Interface edits in a minibinder against a bacterial transposase IS200-like domain-containing protein

The surface covered by the binder spanned strands, adjoining loops and a helix of the target, a bacterial transposase IS200-like domain-containing protein. It combined aromatic and aliphatic side chains with charged groups of both signs. All structures and binding outcomes described here were computed, and none was measured.

Target sequence: MLNKFKDKYKIESSRLKGYDYSQNGVYFITICLKDRKHSFGKIVNEKMILGEIGKITQKFWQEIPNHFPFVTLDEYQIMPDHLHGIIEISCNQINTVETQHCCVSKSNTFYQIKSGSLPVIIRSFKSIVTKTVNINFSNLKFNWQSGFYDRIIRNEIELNKIREYIQNNPKMWRENEENIIENIFKPE

Starting binder, 90 residues: MSLKEIFERILEAVDNGADRDTIMFKFFDAQPDLGEFREDNEDKLSDEDKEIIKEAFALIRKAKDSDDRDEIRSYLKKIIALVEELEKSQ

Folding the sequences together gives this model.
């Protein structure tokens, strides 16, 4: 049975052909808005208050497993100018997952699945948020920073520490809010 | 805040005895600032600047995955030197 946490000393000899177990794991994800725009909402009394774009973003984050059944969501937090989340990718087992791989990879190549599961998931999420925001708020400049930031979570202890970091992000925002206030009052 | 100042604050935390998790979270917060610098200056970056940015990201990855305080400090000093060079060229 595969460990859901990636390990530096992973045993390689039993890999099933056509499945890239190197994509499986638990990932800490950060996705940022361009130019530190506070499009998702604001922090009030150390709590995140979602605006309309923030609500759209939360909806589509929660819907990721509907489009990628091998994804399980863990803790996440939307902040005014970015979001953090934990996602587990569990795409394995030829007997149960091969049908899902075939459905996902009907385009003809298993290389596409191997090379891009996490980036494909995040790009799909960013795309539908952007499309929906542009439809509903056509005069806004809604832009993501290019790409995303990820880190493999190595064990349960680290997972719990990262969950706590995510949960406490609104409390820590005060330092970022002070920097933003300072920038607003500084003439160029 | 400049990129140099951002990473100097992390180095200060390391020198003041911050634990590994605190250091890791500070890198989580700092990576997007380097990314924003790259995007804001994309049209002005030389090929050398792009290689410096790529190296800085690689060092950040190594630092946030390291369990060795001296190793993290070494990576941070290199990161600071790289981002200082980037900011001077702009």
């Amino acid at each position: 049975m595969l460990n859901k946490f990636k390990d530096k000393y992973k045993i390689e000899s039993s890999r099933l052909k056509g499945y890239d177990y190197s994509q499986n794991g638990v990932y800490f994800i950060t996705i940022c808005l361009k130019d530190r725009k506070h499009s998702f909402g604001k922090i009030v009394n150390e709590k995140m208050i979602l605006g309309e774009i923030g609500k759209i973003t939360q909806k589509f984050w929660q819907e990721i497993p509907n489009h990628f059944p091998f994804v399980t969501l863990d803790e996440y937090q939307i902040m005014p100018d970015h979001l953090h989340g934990i996602i587990e990718i569990s795409c394995n087992q030829i007997n149960t997952v091969e049908t899902q791989h075939c459905c996902v990879s009907k385009s003809n190549t298993f290389y596409q699945i191997k090379s891009g599961s996490l980036p494909v998931i995040i790009r799909s999420f960013k795309s539908i948020v952007t499309k929906t925001v542009n439809i509903n708020f056509s005069n806004l400049k809604f832009n993501w920073q290019s790409g995303f930031y990820d880190r493999i979570i190595r064990n349960e202890i680290e997972l719990n520490k990262i969950r706590e970091y995510i949960q406490n992000n609104p409390k820590m925002w005060r330092e970022n809010e002070e920097n933003i206030i300072e920038n607003i009052f500084k003439p160029e | 805040m400049s990129l140099k100042e951002i990473f100097e604050r992390i180095l200060e935390a390391v020198d003041n005895g911050a634990d590994r998790d605190t250091i890791m979270f500070k890198f989580f917060d700092a990576q997007p600032d380097l990314g924003e610098f790259r995007e804001d200056n994309e049209d002005k970056l030389s090929d050398e600047d792009k290689e410096i940015i790529k190296e800085a990201f690689a060092l950040i990855r190594k630092a946030k995955d390291s369990d060795d305080r001296d190793e993290i400090r070494s990576y941070l000093k290199k990161i600071i030197a790289l981002v200082e060079e980037l900011e001077k060229s702009q």

In the starting model, M24, F25, F28 and P32 of the binder's second helix lay against a patch that included target F28, C32, Y149, I162 and Y165. Acidic residues farther along that helix faced the target loop carrying K34, D35 and R36, while the third helix reached target Y149, D150, R151 and R154. Each candidate was made from, and compared with, the best design so far, called the template.

Candidate 1 combined D21→E and E39→Y in the second helix. D21 had formed a salt bridge with target K161, while E39 had paired with target K34 and contacted Q145 and S146. Predicted binding was greatly reduced. E21 kept its bridge but approached the acidic target E158, Y39 merely rested against target K34, and the binder shifted. Repulsion and lost polar bonds may both have contributed.

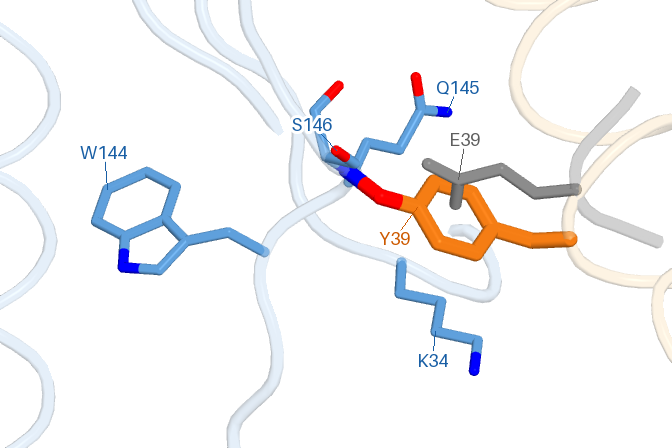
E39→Y near target K34, Q145 and S146, with the old side chain gray, the new one orange and target residues blue. Throughout, dashed lines are the polar contacts of just the one model drawn; the text follows the consensus of the predictions, so the two can differ.

Candidate 2 carried F28→N alone, replacing a second-helix ring that lay against target F28, R151 and Y165. The edit was predicted to be severely damaging. No reliable binding arrangement emerged, suggesting that a small amide could not replace the ring's nonpolar contact in this particular sequence.

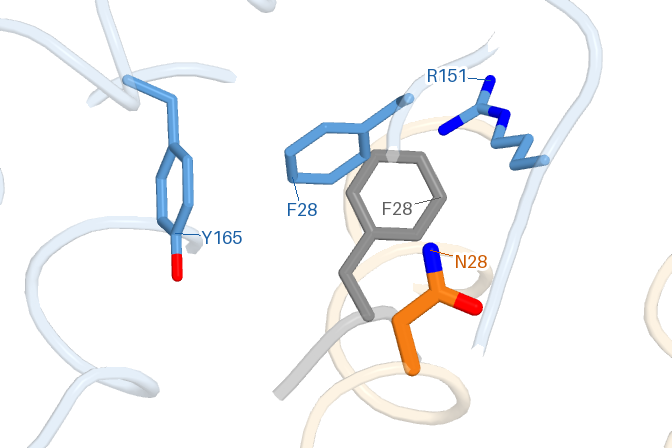
Binder F28→N beside target F28, R151 and Y165.

Candidate 3 introduced E36→Q in the second helix, where the glutamate had bridged to target R36 while lying near target D35. The predicted effect was positive, and this candidate became the template. Q36 gave up the salt bridge and hydrogen-bonded to the backbone of target D35. A neutral amide of similar size probably suited a loop bearing both charges.

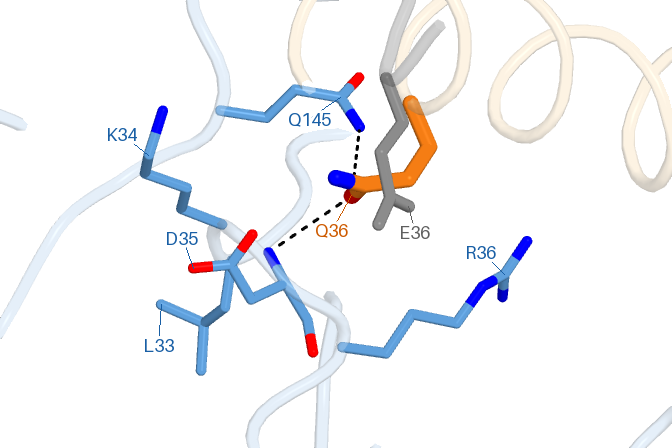
E36→Q at target K34, D35 and R36.

Candidate 4 made Q31→K, Q36→I and E39→Q in the same helix. Q31 had touched target Y149, Q36 target D35, and E39 target K34, Q145 and S146. Predicted binding was reduced. The binder adopted a different placement, with K31 at target E177, I36 at target K161, and Q39 near target Y165 and N168. Losing the polar links to the loops may have released the original arrangement.

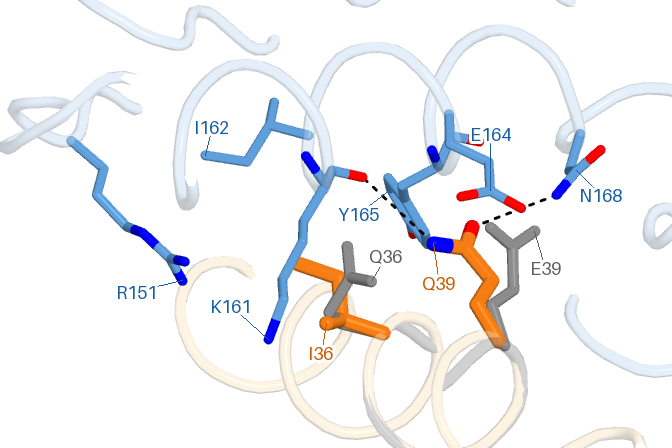
E39→Q and Q36→I near target K161, E164, Y165 and N168, with the old binder superimposed on the new pose.

In candidate 5, P32→G removed a second-helix proline that sat against target C32 and Y149. The predicted effect was strongly negative. The binder could not be placed with certainty, perhaps because glycine offered no side chain for that surface and made the backbone more flexible.

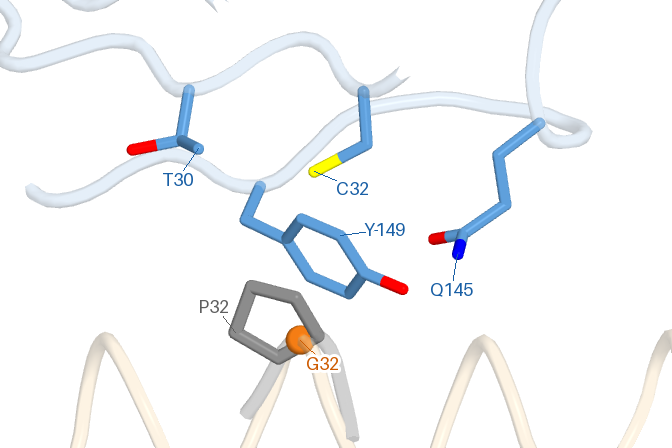
P32→G, overlaid on the earlier pose, with target T30, C32, Q145 and Y149.

Candidate 6 combined F25→L, D33→N and G35→D along the second helix. F25 had contacted target K161, I162 and Y165, D33 had paired with target R36, and G35 had grazed target Q145 and Y149. Together the edits were predicted to be highly damaging. The model gave no dependable complex, so the effects of a smaller hydrophobic group, a lost charge pair and an added acid could not be separated.

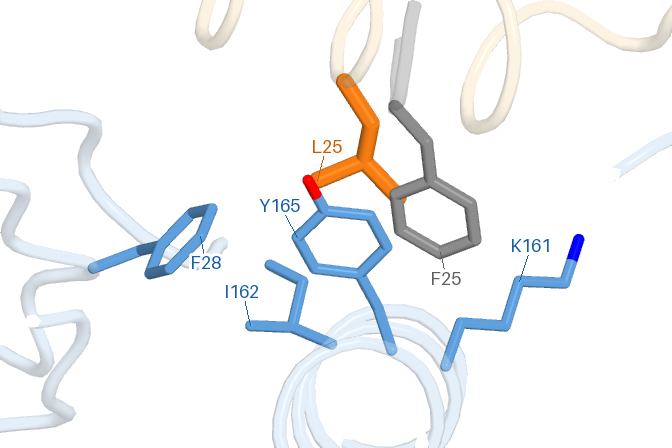
F25→L among target F28, K161, I162 and Y165.

Candidate 7 carried only F25→Y, adding a hydroxyl to the ring that met target K161, I162 and Y165. This reduced predicted binding. Y25 stayed against target Y165 and bonded to the K161 backbone, but both it and binder F28 lost target I162. Accommodating the hydroxyl probably drew the ring away from its nonpolar seat.

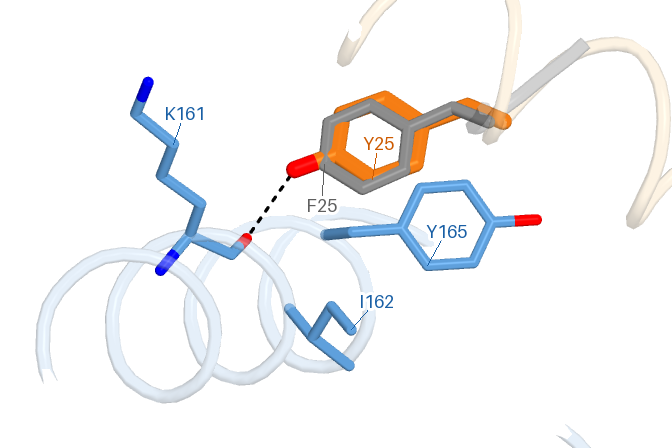
F25→Y beside target K161, I162 and Y165.

Candidate 8 paired M24→F with Q31→N. M24 had lain against target R151, E158 and I162, and Q31 against target Y149. A large negative effect was predicted. N31 retained its partner, but F24 now met target F28 and R151, and binder F28 lost target I162 and Y165. The rigid new ring may have pushed its neighbors away from the target helix.

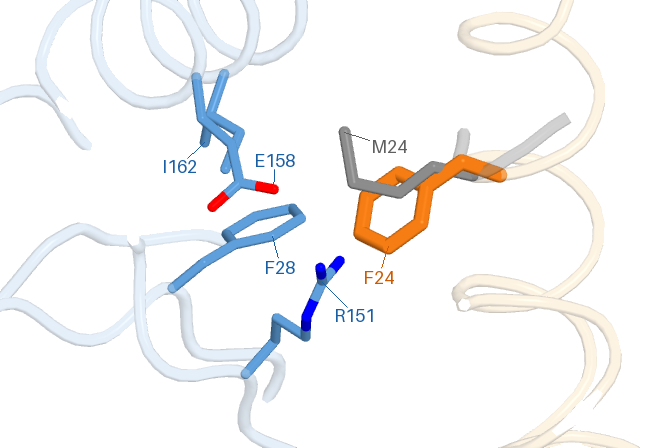
M24→F with target F28, R151, E158 and I162.

Candidate 9 combined F25→Y and F28→Y with D65→G in the third helix. Both rings had touched target I162 and Y165, and D65 had formed a salt bridge with target R151. Predicted binding was sharply reduced. Y28 hydrogen-bonded to target R151, but the bridge disappeared, and binder positions 24, 25 and 28 all lost target I162. The new bond apparently did not compensate.

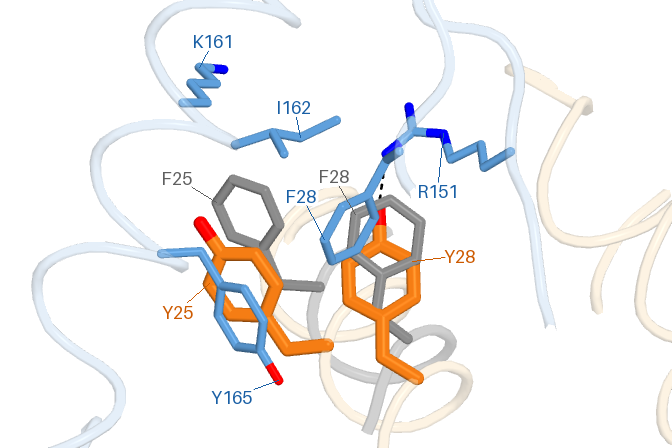
Binder F28→Y and F25→Y near target F28, R151, I162 and Y165.

Candidate 10 introduced Q36→K and D40→K in the second helix. Q36 had bonded to the backbone of target D35, and D40 had lain near that same acid. The pair was predicted to be very damaging, and no well-defined complex resulted. Although lysines could attract target D35, the flanking K34 and R36 may have repelled them.

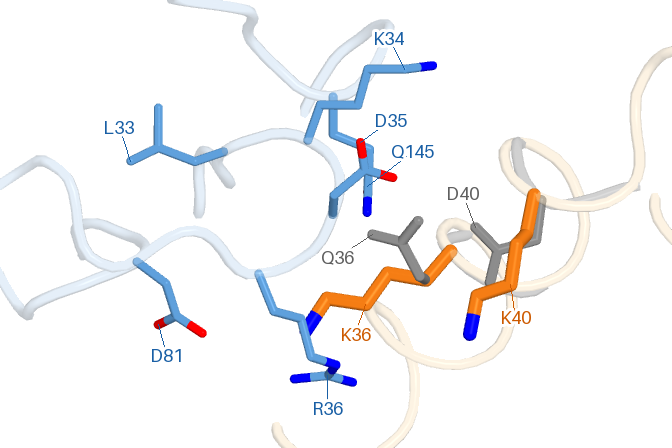
Q36→K and D40→K, overlaid on the earlier pose, near target K34, D35 and R36.

Candidate 11 made Q31→N, E39→Q and F57→Y. Q31 and the third-helix F57 had both touched target Y149, while E39 had bonded to target K34 and S146. The predicted effect was negative. N31 and Y57 gained hydrogen bonds to target T30 and Y149, respectively, but Q39 only touched target Q145. Binder P32 also lost target Y149, and binder K64 its bond to target D150. These losses probably outweighed the gains.

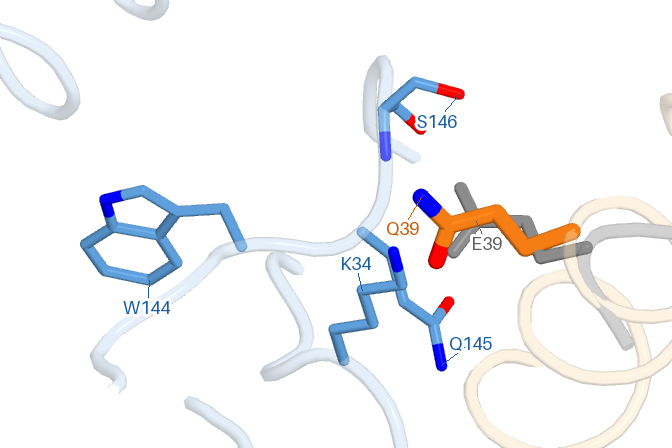
E39→Q beside target K34, Q145 and S146.

Candidate 12 combined F28→N with K64→M. Binder F28 had contacted target F28, R151, I162 and Y165, and K64 had engaged target D150 and R151 from the third helix. Predicted binding was improved, and both edits joined Q36 in the template. N28 touched target F28 and hydrogen-bonded to T30, while M64 stayed against target R151. Binder F25 now reached target F28, and binder R61 took over the backbone bond to target D150. Since F28→N alone had been predicted to be severely damaging, its effect appeared to depend on M64, Q36 or both.

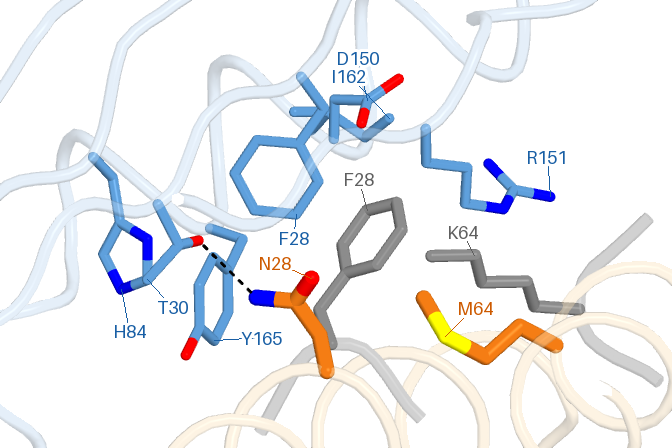
Binder F28→N and K64→M with target F28, T30, D150 and R151.

Candidate 13 carried N16→R, F25→M and F57→V. N16, in the first helix, had no consistent target partner, whereas F25 had met target F28, I162 and Y165, and F57 target Y149. The set was predicted to be strongly damaging. M25 kept only target Y165, neither R16 nor V57 held a contact, and the binder shifted. Removing the rings probably left the hydrophobic surface poorly covered.

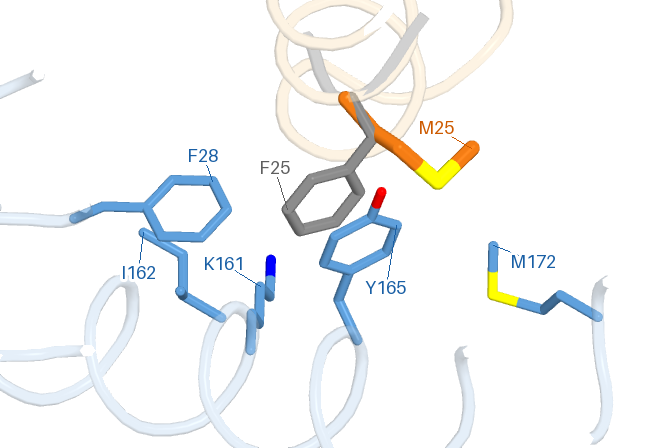
F25→M near target F28, I162 and Y165.

Candidate 14 combined A18→V in a loop with F25→Y and K26→H in the second helix. Only F25 had made lasting contacts, with target F28, I162 and Y165. Predicted binding was much reduced, and the binder's placement was uncertain. The tyrosine was a plausible cause given candidate 7, although the other edits could not be excluded.

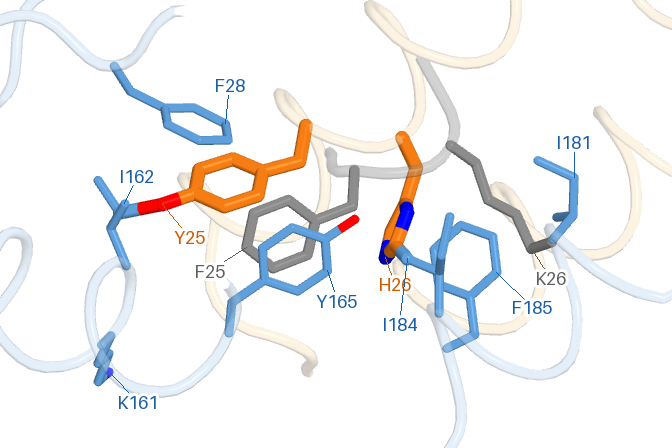
F25→Y and K26→H with target F28, I162, Y165, I181 and F185.

Candidate 15 introduced D29→Y at a second-helix aspartate that had hydrogen-bonded to target Y165. The predicted effect was large and negative. Y29 bonded to target Y165 and N169, but the binder moved, separating M24 from target I162 and breaking the bridge from D65 to target R151. The larger side chain seemed to gain local contacts at the expense of the overall fit.

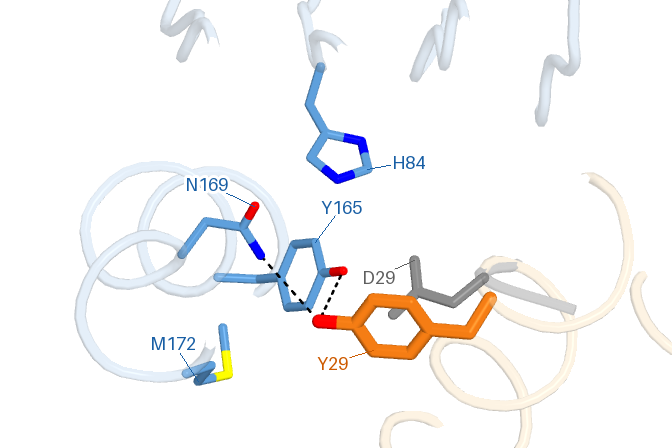
D29→Y beside target H84, Y165, N169 and M172.

Candidate 16 combined A13→S, E39→D and R61→K, in the first, second and third helices, respectively. A13 had no regular target contact, E39 had met target Q145 and the S146 backbone, and R61 had paired with target D150. The set was predicted to be advantageous and was carried forward. D39 bonded to both the backbone and side chain of target S146, and binder R38 gained a bond to that backbone. K61 preserved the links to target D150, while S13 had no lasting partner. The shorter acid may have fitted the loop more closely, but no edit was tested alone.

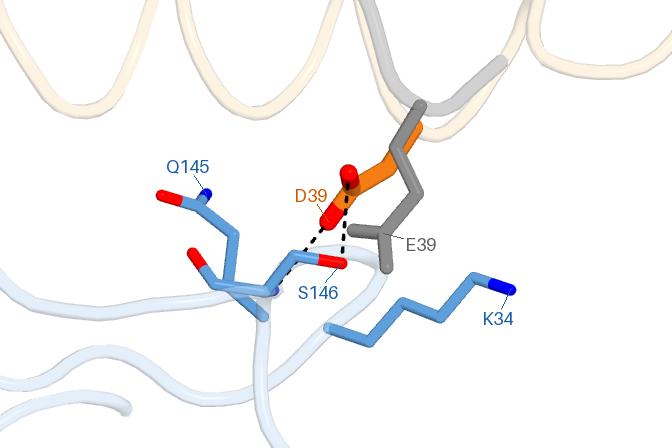
E39→D with target K34, Q145 and S146.

Candidate 16 was the best design overall, with predicted binding greatly improved over the start and a confidently modelled interface. It carried A13→S, F28→N, E36→Q, E39→D, R61→K and K64→M.

Final binder: MSLKEIFERILESVDNGADRDTIMFKFNDAQPDLGQFRDDNEDKLSDEDKEIIKEAFALIKKAMDSDDRDEIRSYLKKIIALVEELEKSQ

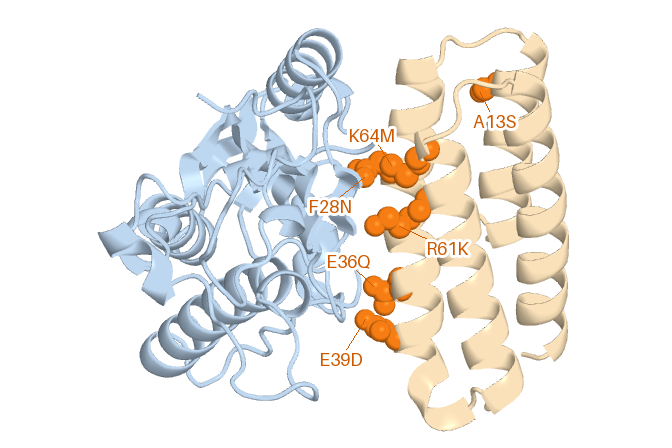
The final complex, with the target pale blue, the binder pale orange and side chains that differ from the start shown as orange spheres.

The predictions favored a binder that covered the target's nonpolar patch with a flexible methionine at position 24 and phenylalanine at 25 against target I162, and with proline at 32 and phenylalanine at 57 against target Y149. Toward the target loops, they favored a neutral amide at binder position 36 beside target D35 and a short acid at 39 beside target S146. Binder D21, D33, K61 and D65 supplied opposite charges to target K161, R36, D150 and R151, respectively. Asparagine at binder position 28 was favored only in the company of M64 and Q36. Single edits supported the choices of binder F25, D29, P32 and Q36, whereas the rest relied on grouped edits. The predictions argued against a hydroxyl on the ring at 25, a bulky ring at 29 and glycine at 32, and less directly against aromatic side chains at 24 or 39 and paired lysines at 36 and 40.